# Fitting a nanobody to the helices and loop of a DUF3303 protein

A tryptophan sits just after a tyrosine and a proline on one helix of a DUF3303 domain-containing protein from the Terrabacteria group. That helix, a second helix and a loop formed the site for this ranked series of nanobody variants. All structures were predicted, and the binding outcomes were computed from them rather than measured.

Target sequence: MARFMIHWCAPDPTNEKYTQAIVDYIKGGKPMDEYAGFKVLARQIHPHLGGGVLLVEADNLAAVQKHTYPWTKGLGVTATITPGLSDEEYVELEESMSS

Starting nanobody: EVQLVESGGGLVQPGGSLRLSCAASGFSTIMYTMSWVRQAPGKGLEWIGRITPYDILNYNPSLKSLVTISRDNSKNTLYLQMNSLRAEDTATYYCARTPDPDDDIPPDDYEAMDYWGQGTTVTVSS

The predicted pose of the binder on its target:
């Protein structure tokens, strides 16, 4: 699985519907945080910025989009998805290129 | 405190139309598959249709020409529009939630539905 960082932002962070949706999602057991080919590793919420960040593992970008779709299409949340490497993946990559 | 509250039921004449509402609290309907199910007096449950987190709509083929499901995300509310109502459409109408967003779950798997409303009664009579 690959790693991705998801930066998300509510389009109107003063609107209570975004806060309520996030609170309800977390209290409801985070129903989309894990499924075949996808897992949230960490979440940090930035109420002061009207958004947050997730670190995820996923098979591919399509699996990441399955997580973000209800938020982006259903609530108009914006999301920027950045692929990245773990510490171990980075070391492995650099060592493979030094041989 | 997950709750589903149906409303909009009542007496309607044959050929009439009715829109039922399902107000959700304690969760966001965009994250779950939401279903409409009905039970006519003395009968078993009959699945009507569902909407998934991906806006995929599925309807019972025997009802699909008579019903439309929609969702107002700003109100966290699910709707069932029913047209050309008949006496056999007399029933208690329920909305229900499925916790698994996987679309492989059969639409009439009522045991997969973890929360149900109390229902709203529709009577089609002249």
């Amino acid at each position: 699985m690959a790693r991705f960082m998801i930066h998300w932002c509510a389009p109107d962070p003063t609107n209570e519907k975004y806060t309520q949706a996030i609170v309800d999602y977390i209290k409801g057991g985070k129903p989309m945080d894990e499924y075949a080919g996808f897992k949230v590793l960490a979440r940090q919420i930035h109420p002061h910025l009207g958004g947050g960040v997730l670190l995820v593992e996923a098979d591919n970008l399509a699996a990441v989009q399955k997580h973000t779709y209800p938020w982006t299409k259903g609530l108009g949340v914006t999301a920027t998805i950045t692929p990245g490497l773990s510490d171990e993946e980075y070391v492995e990559l650099e060592e493979s290129m030094s041989s | 405190e997950v709750q589903l509250v149906e409303s909009g039921g009542g007496l309607v004449q044959p050929g009439g139309s009715l829109r039922l509402s399902c107000a959700a609290s304690g969760f966001s309907t965009i994250m779950y598959t939401m279903s409409w199910v009905r039970q006519a007096p003395g009968k078993g449950l009959e699945w009507i249709g569902r909407i998934t987190p991906y806006d995929i709509l599925n309807y019972n083929p025997s009802l699909k020409s008579l019903v439309t499901i929609s969702r107002d995300n700003s109100k966290n509310t699910l709707y069932l529009q029913m047209n050309s109502l008949r006496a056999e459409d007399t029933a208690t109408y329920y909305c229900a939630r499925t916790p698994d967003p996987d679309d492989d779950i059969p639409p009439d798997d009522y045991e997969a539905m973890d929360y149900w409303g109390q229902g709203t009664t529709v009577t089609v009579s002249s």

Numbering runs sequentially along each chain, without an antibody scheme. In the starting model, the binder's first binding loop, CDR1, placed I30 against target P70, G74 and L75, M31 against target Y25, P70 and W71, and Y32 against target P31. Binder Y54, in CDR2, met target M32, K66, Y69 and P70, while framework N73 hydrogen-bonded to the target's G74 backbone.

## CDR2 and its neighbors along the helix

The first variant combined P53->R in CDR2 with D102->N in CDR3. P53 had only grazed target Y69 and P70, and D102 had no consistent partner. Predicted binding was improved, making this the baseline, the best design so far and the parent of subsequent variants. R53 lay against target M32 and P70, while N102 met target Y35 and hydrogen-bonded to the A36 backbone. Either substitution could have supplied the gain.

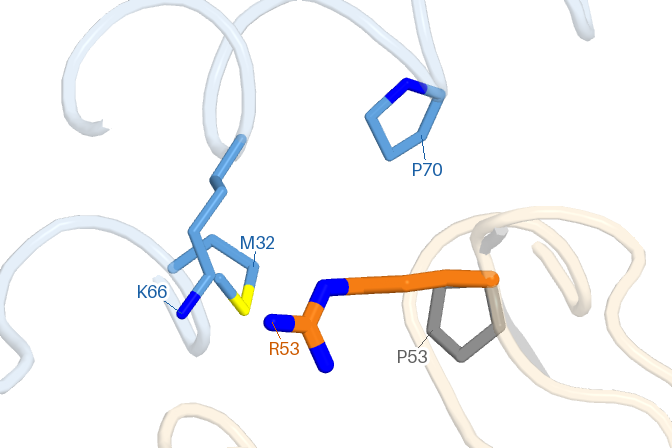
P53->R near target M32, K66 and P70, with the old side chain gray, the new one orange and target residues blue. Only one of the repeated predictions is pictured each time, with dashes for its possible hydrogen bonds; the discussion ignores those that don't recur across predictions.

Y54->T shortened a residue that now rested on target K66 and Y69, with a backbone hydrogen bond to the latter. It was predicted to be neutral, so the baseline stood. T54 touched only Y69, but binder R53 and D55 gained hydrogen bonds to the target's K66 backbone and Y69, respectively, perhaps compensating.

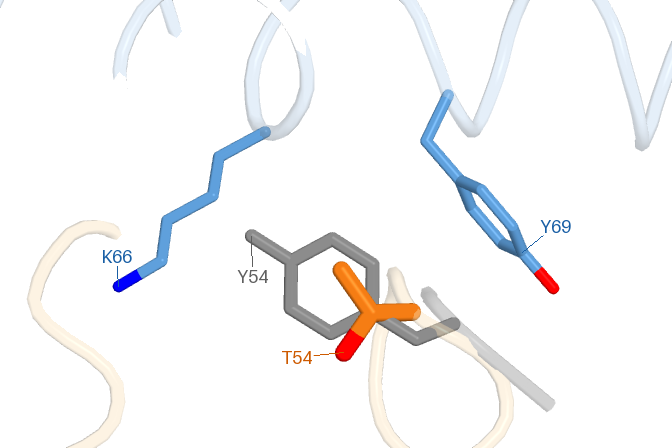
Y54->T beside target K66 and Y69.

R53->P and Y54->D together replaced the arginine on target M32 and P70 and the tyrosine on target K66 and Y69. The pair was computed to be strongly unfavorable and was dropped. The complex could not be modelled reliably, leaving no contacts to interpret.

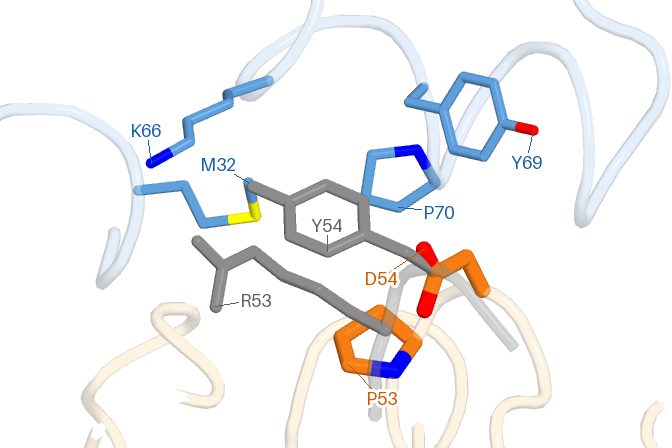
R53->P and Y54->D with target M32, K66, Y69 and P70.

Y54->F removed just the hydroxyl from the ring lying against target K66 and Y69. Predicted binding was unchanged, as was the baseline. F54 touched both residues, suggesting that the hydroxyl contributed little.

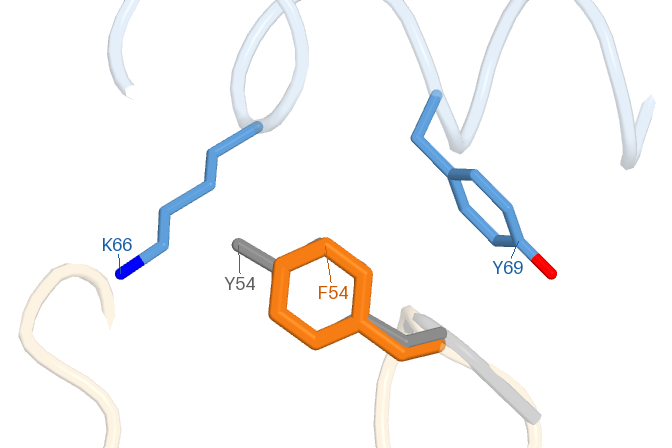
Y54->F beside target K66 and Y69.

Another variant joined M31->F to R53->P and Y54->D. M31 had contacted target Y25, P70 and W71, while the CDR2 pair covered target M32, P70, K66 and Y69. This combination was predicted to be beneficial and became the baseline.

F31 kept methionine's partners and added target M32. P53 also touched M32, D54 met K66 and Y69, and binder D55 and P101 gained hydrogen bonds to the target. Only M31->F separated this variant from the earlier R53->P and Y54->D pair, so phenylalanine made the difference in that setting. Its flat, nonpolar ring probably suited the surrounding aromatic and proline rings better than flexible methionine did.

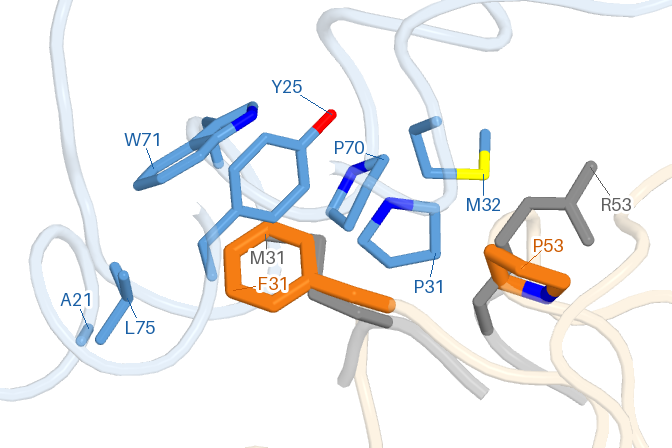
M31->F and R53->P among target Y25, M32, P70 and W71.

## Around target K66 and Y69

D55->F, P101->F and N102->W introduced aromatic side chains. D55 had hydrogen-bonded to target Y69. P101 had touched target M32 and Y35, with a backbone hydrogen bond to K66, and N102 had engaged target Y35 and A36. Predicted binding was sharply reduced, and the variant was set aside. F55 shifted to target K73 and G74, F101 retained only M32, and W102 met Y35 and K66. The old residues' hydrogen bonds vanished, along with a salt bridge from binder D103 to target K66. Extra bulk apparently could not replace these polar contacts.

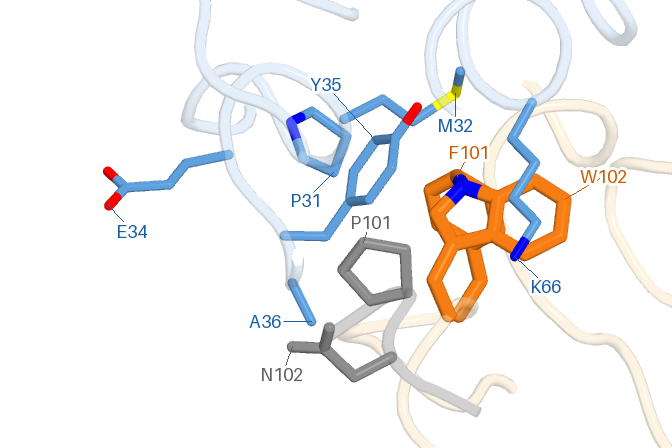
P101->F and N102->W near target M32, Y35, A36 and K66.

D54->T exchanged the aspartate against target K66 and Y69 for a small, uncharged residue. The substitution was computed to be favorable and was carried forward. T54 had the same partners, so the contacts alone did not explain the gain. Threonine may have been easier to shield partly from water than a charged carboxylate.

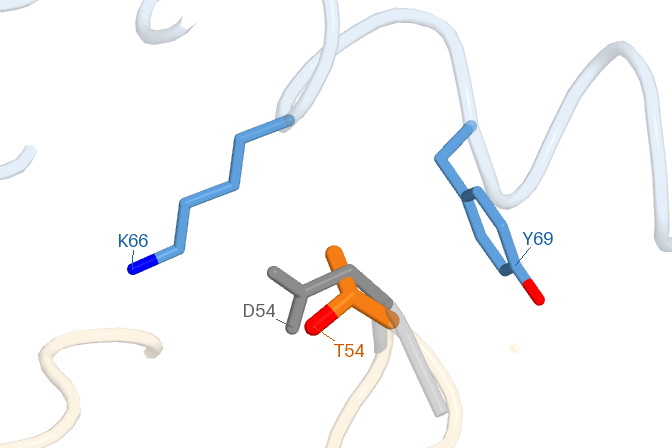
D54->T beside target K66 and Y69.

F31->I, P53->K and D55->Y came next. F31 had sat among target Y25, M32, P70 and W71, with P53 on M32 and D55 bonded to Y69. The set was predicted to be strongly deleterious and was not kept. I31 lost M32 and P70 while gaining target P31. K53 reached P70, and Y55 hydrogen-bonded to the target backbone at P70 and G74. These additions may have been outweighed by losing the phenylalanine ring, though no substitution was isolated.

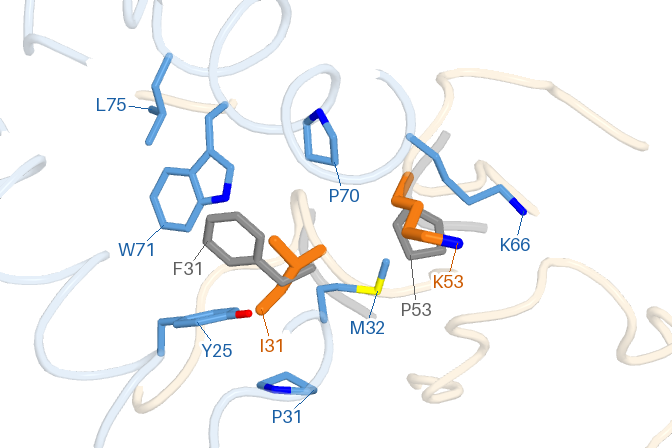
F31->I and P53->K among target Y25, P31, M32, P70 and W71.

Within CDR3, D103->E lengthened the acid paired with target K66, while Y110->L and E111->G changed residues with no lasting target contact. Predicted binding was reduced, and the baseline stayed. E103 preserved the salt bridge and the other two still had no regular partners, leaving the decline unexplained by contacts.

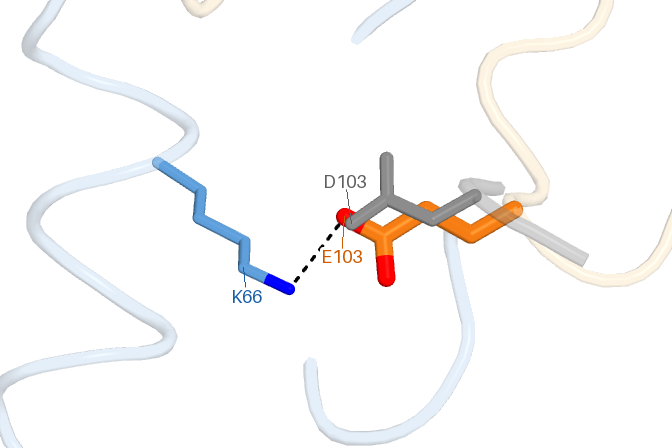
D103->E beside target K66.

T54->Y, P101->A and N102->D altered the threonine on target K66 and Y69 and the CDR3 pair spanning target M32, Y35, A36 and K66. The result was computed to be highly unfavorable and was discarded. Y54 traded Y69 for M32, A101 kept only M32, and D102 merely brushed Y35 and A36. Binder D103 also lost its salt bridge. Unlike asparagine, aspartate normally cannot donate a side-chain hydrogen bond, which may have helped loosen CDR3.

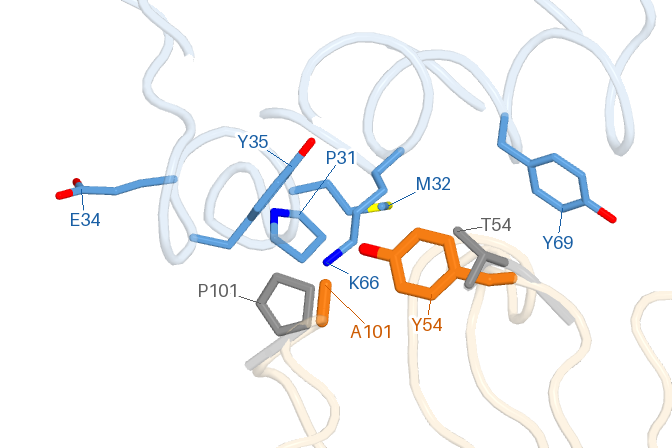
P101->A and T54->Y near target M32, Y35, K66 and Y69.

## CDR1 and the patch around target W71

F31->Y and P53->W enlarged the ring beside target W71 and the proline on target M32. Predicted binding was greatly reduced, so neither was retained. Y31 kept phenylalanine's partners and hydrogen-bonded to W71, while W53 spread across target M32, K66 and P70. However, binder T54 lost both its partners and I30 lost target G74. The larger side chains may have displaced their neighbors.

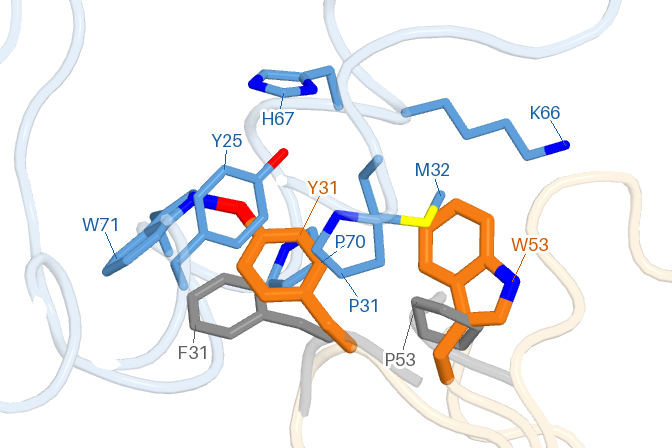
F31->Y and P53->W among target Y25, M32, K66, P70 and W71.

F31->Y was also combined with I30->L and T54->W. Beside F31's aromatic patch, I30 had covered target P70, G74 and L75, and T54 had touched target K66 and Y69. This variant was predicted to be severely deleterious and was dropped. Y31 held its partners and W54 added contacts, but L30 retained only L75. Binder P101 lost target Y35, and N102 lost its bond to A36. Tyrosine at position 31 thus appeared in two large declines, although never alone.

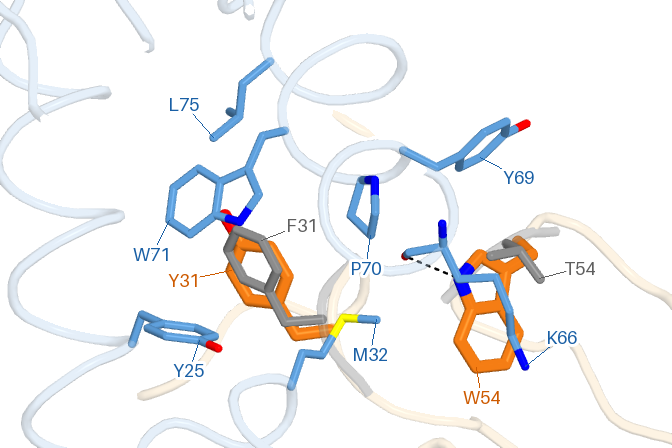
F31->Y and T54->W with target Y25, M32, K66, Y69 and W71.

## CDR3 and the surrounding interface

D103->T replaced the acid that formed a salt bridge with target K66. It was computed to be unfavorable, and aspartate stayed. T103 found no stable partner, suggesting that a negative charge facing the lysine was useful here.

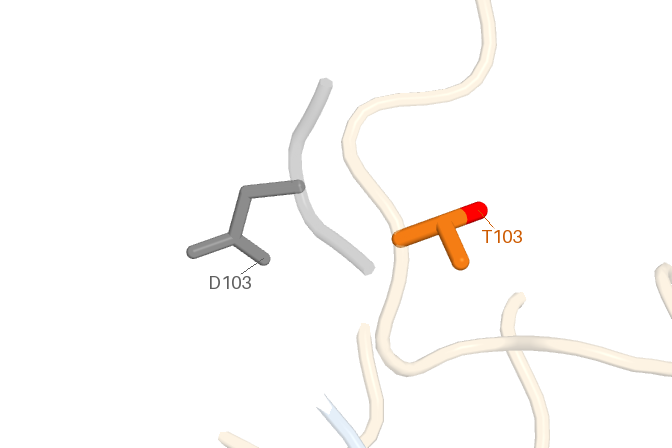
D103->T, with the old binder laid onto the new pose.

I30->R, T54->N and P101->R spanned all three binding loops. I30 had rested on target P70, G74 and L75, T54 on K66 and Y69, and P101 on M32 and Y35. Predicted binding was much reduced, leaving the baseline in place. R30 and N54 hydrogen-bonded to the target backbone, but R101 brought positive charge close to target K66, and binder N102 lost both partners. Repulsion plausibly contributed.

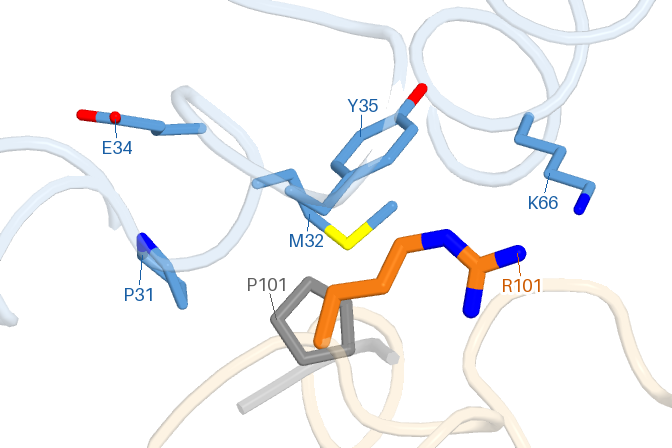
P101->R near target P31, M32, Y35 and K66.

## The CDR1 edge and CDR2

F27->Y added a hydroxyl to a CDR1 residue that only skimmed target D24. The change was predicted to be neutral and was not adopted. Y27 made the same glancing contact, probably too peripheral to matter.

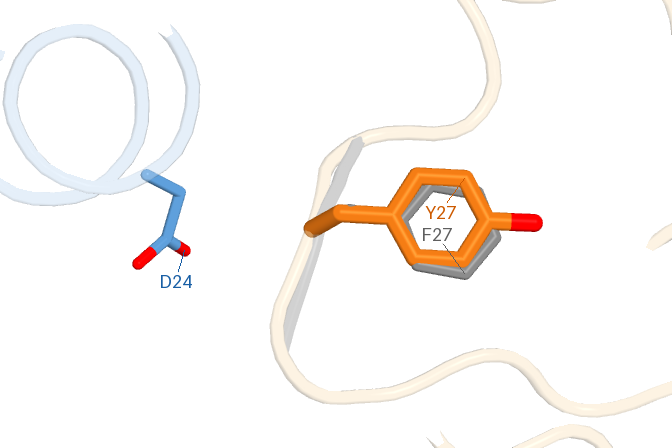
F27->Y beside target D24.

P53->L and T54->I put larger aliphatic side chains where proline had met target M32 and threonine had met target K66 and Y69. The pair was computed to be unfavorable, so the baseline remained. L53 still touched M32, but I54 lost K66, and binder N73 settled against target G74. Losing proline's rigidity or threonine's hydroxyl may have shifted the loop.

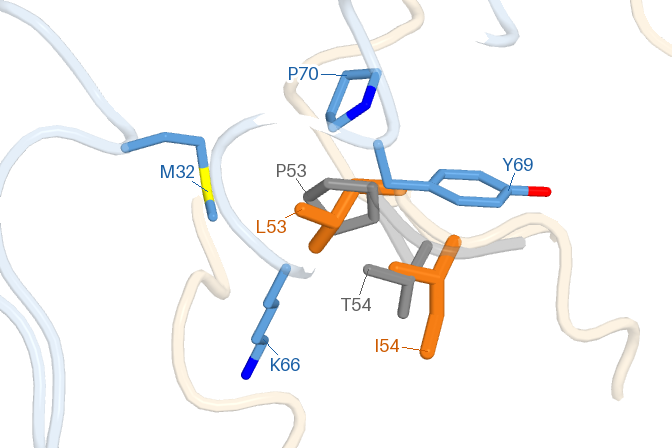
P53->L and T54->I near target M32, K66, Y69 and P70.

## The whole interface

The best design overall was the baseline established by D54->T. It differed from the start by M31->F, Y54->T and D102->N, with greatly improved predicted binding and a confidently modelled interface.

Final nanobody: EVQLVESGGGLVQPGGSLRLSCAASGFSTIFYTMSWVRQAPGKGLEWIGRITPTDILNYNPSLKSLVTISRDNSKNTLYLQMNSLRAEDTATYYCARTPDPNDDIPPDDYEAMDYWGQGTTVTVSS

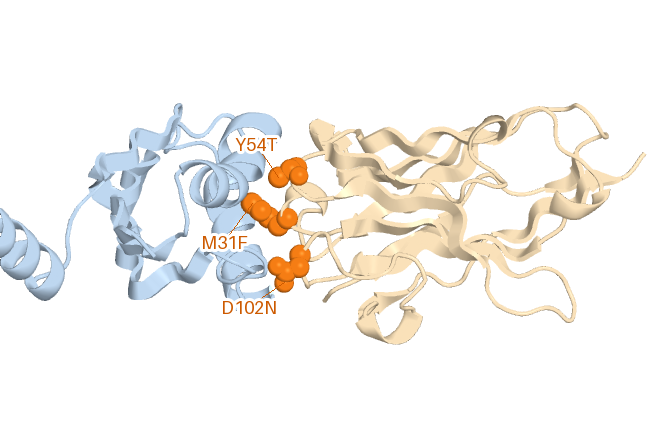
The final complex, with the target pale blue, the binder pale orange and side chains that differ from the start as orange spheres.

The predictions favored a nonpolar CDR1 core, with phenylalanine at binder position 31 among target Y25, M32, P70 and W71, and I30 alongside. In CDR2 they favored compact P53, uncharged T54 and a D55 hydrogen bond to target Y69, although position 54 accepted tyrosine, phenylalanine and threonine about equally in an earlier background. In CDR3 they favored P101 against target M32 and Y35, the N102 amide at the target's A36 backbone, and an acid at 103 facing target K66.

The predictions argued against removing that acid and, more tentatively because substitutions came in groups, against positive charge near target K66 or bulky residues that gained contacts at their neighbors' expense.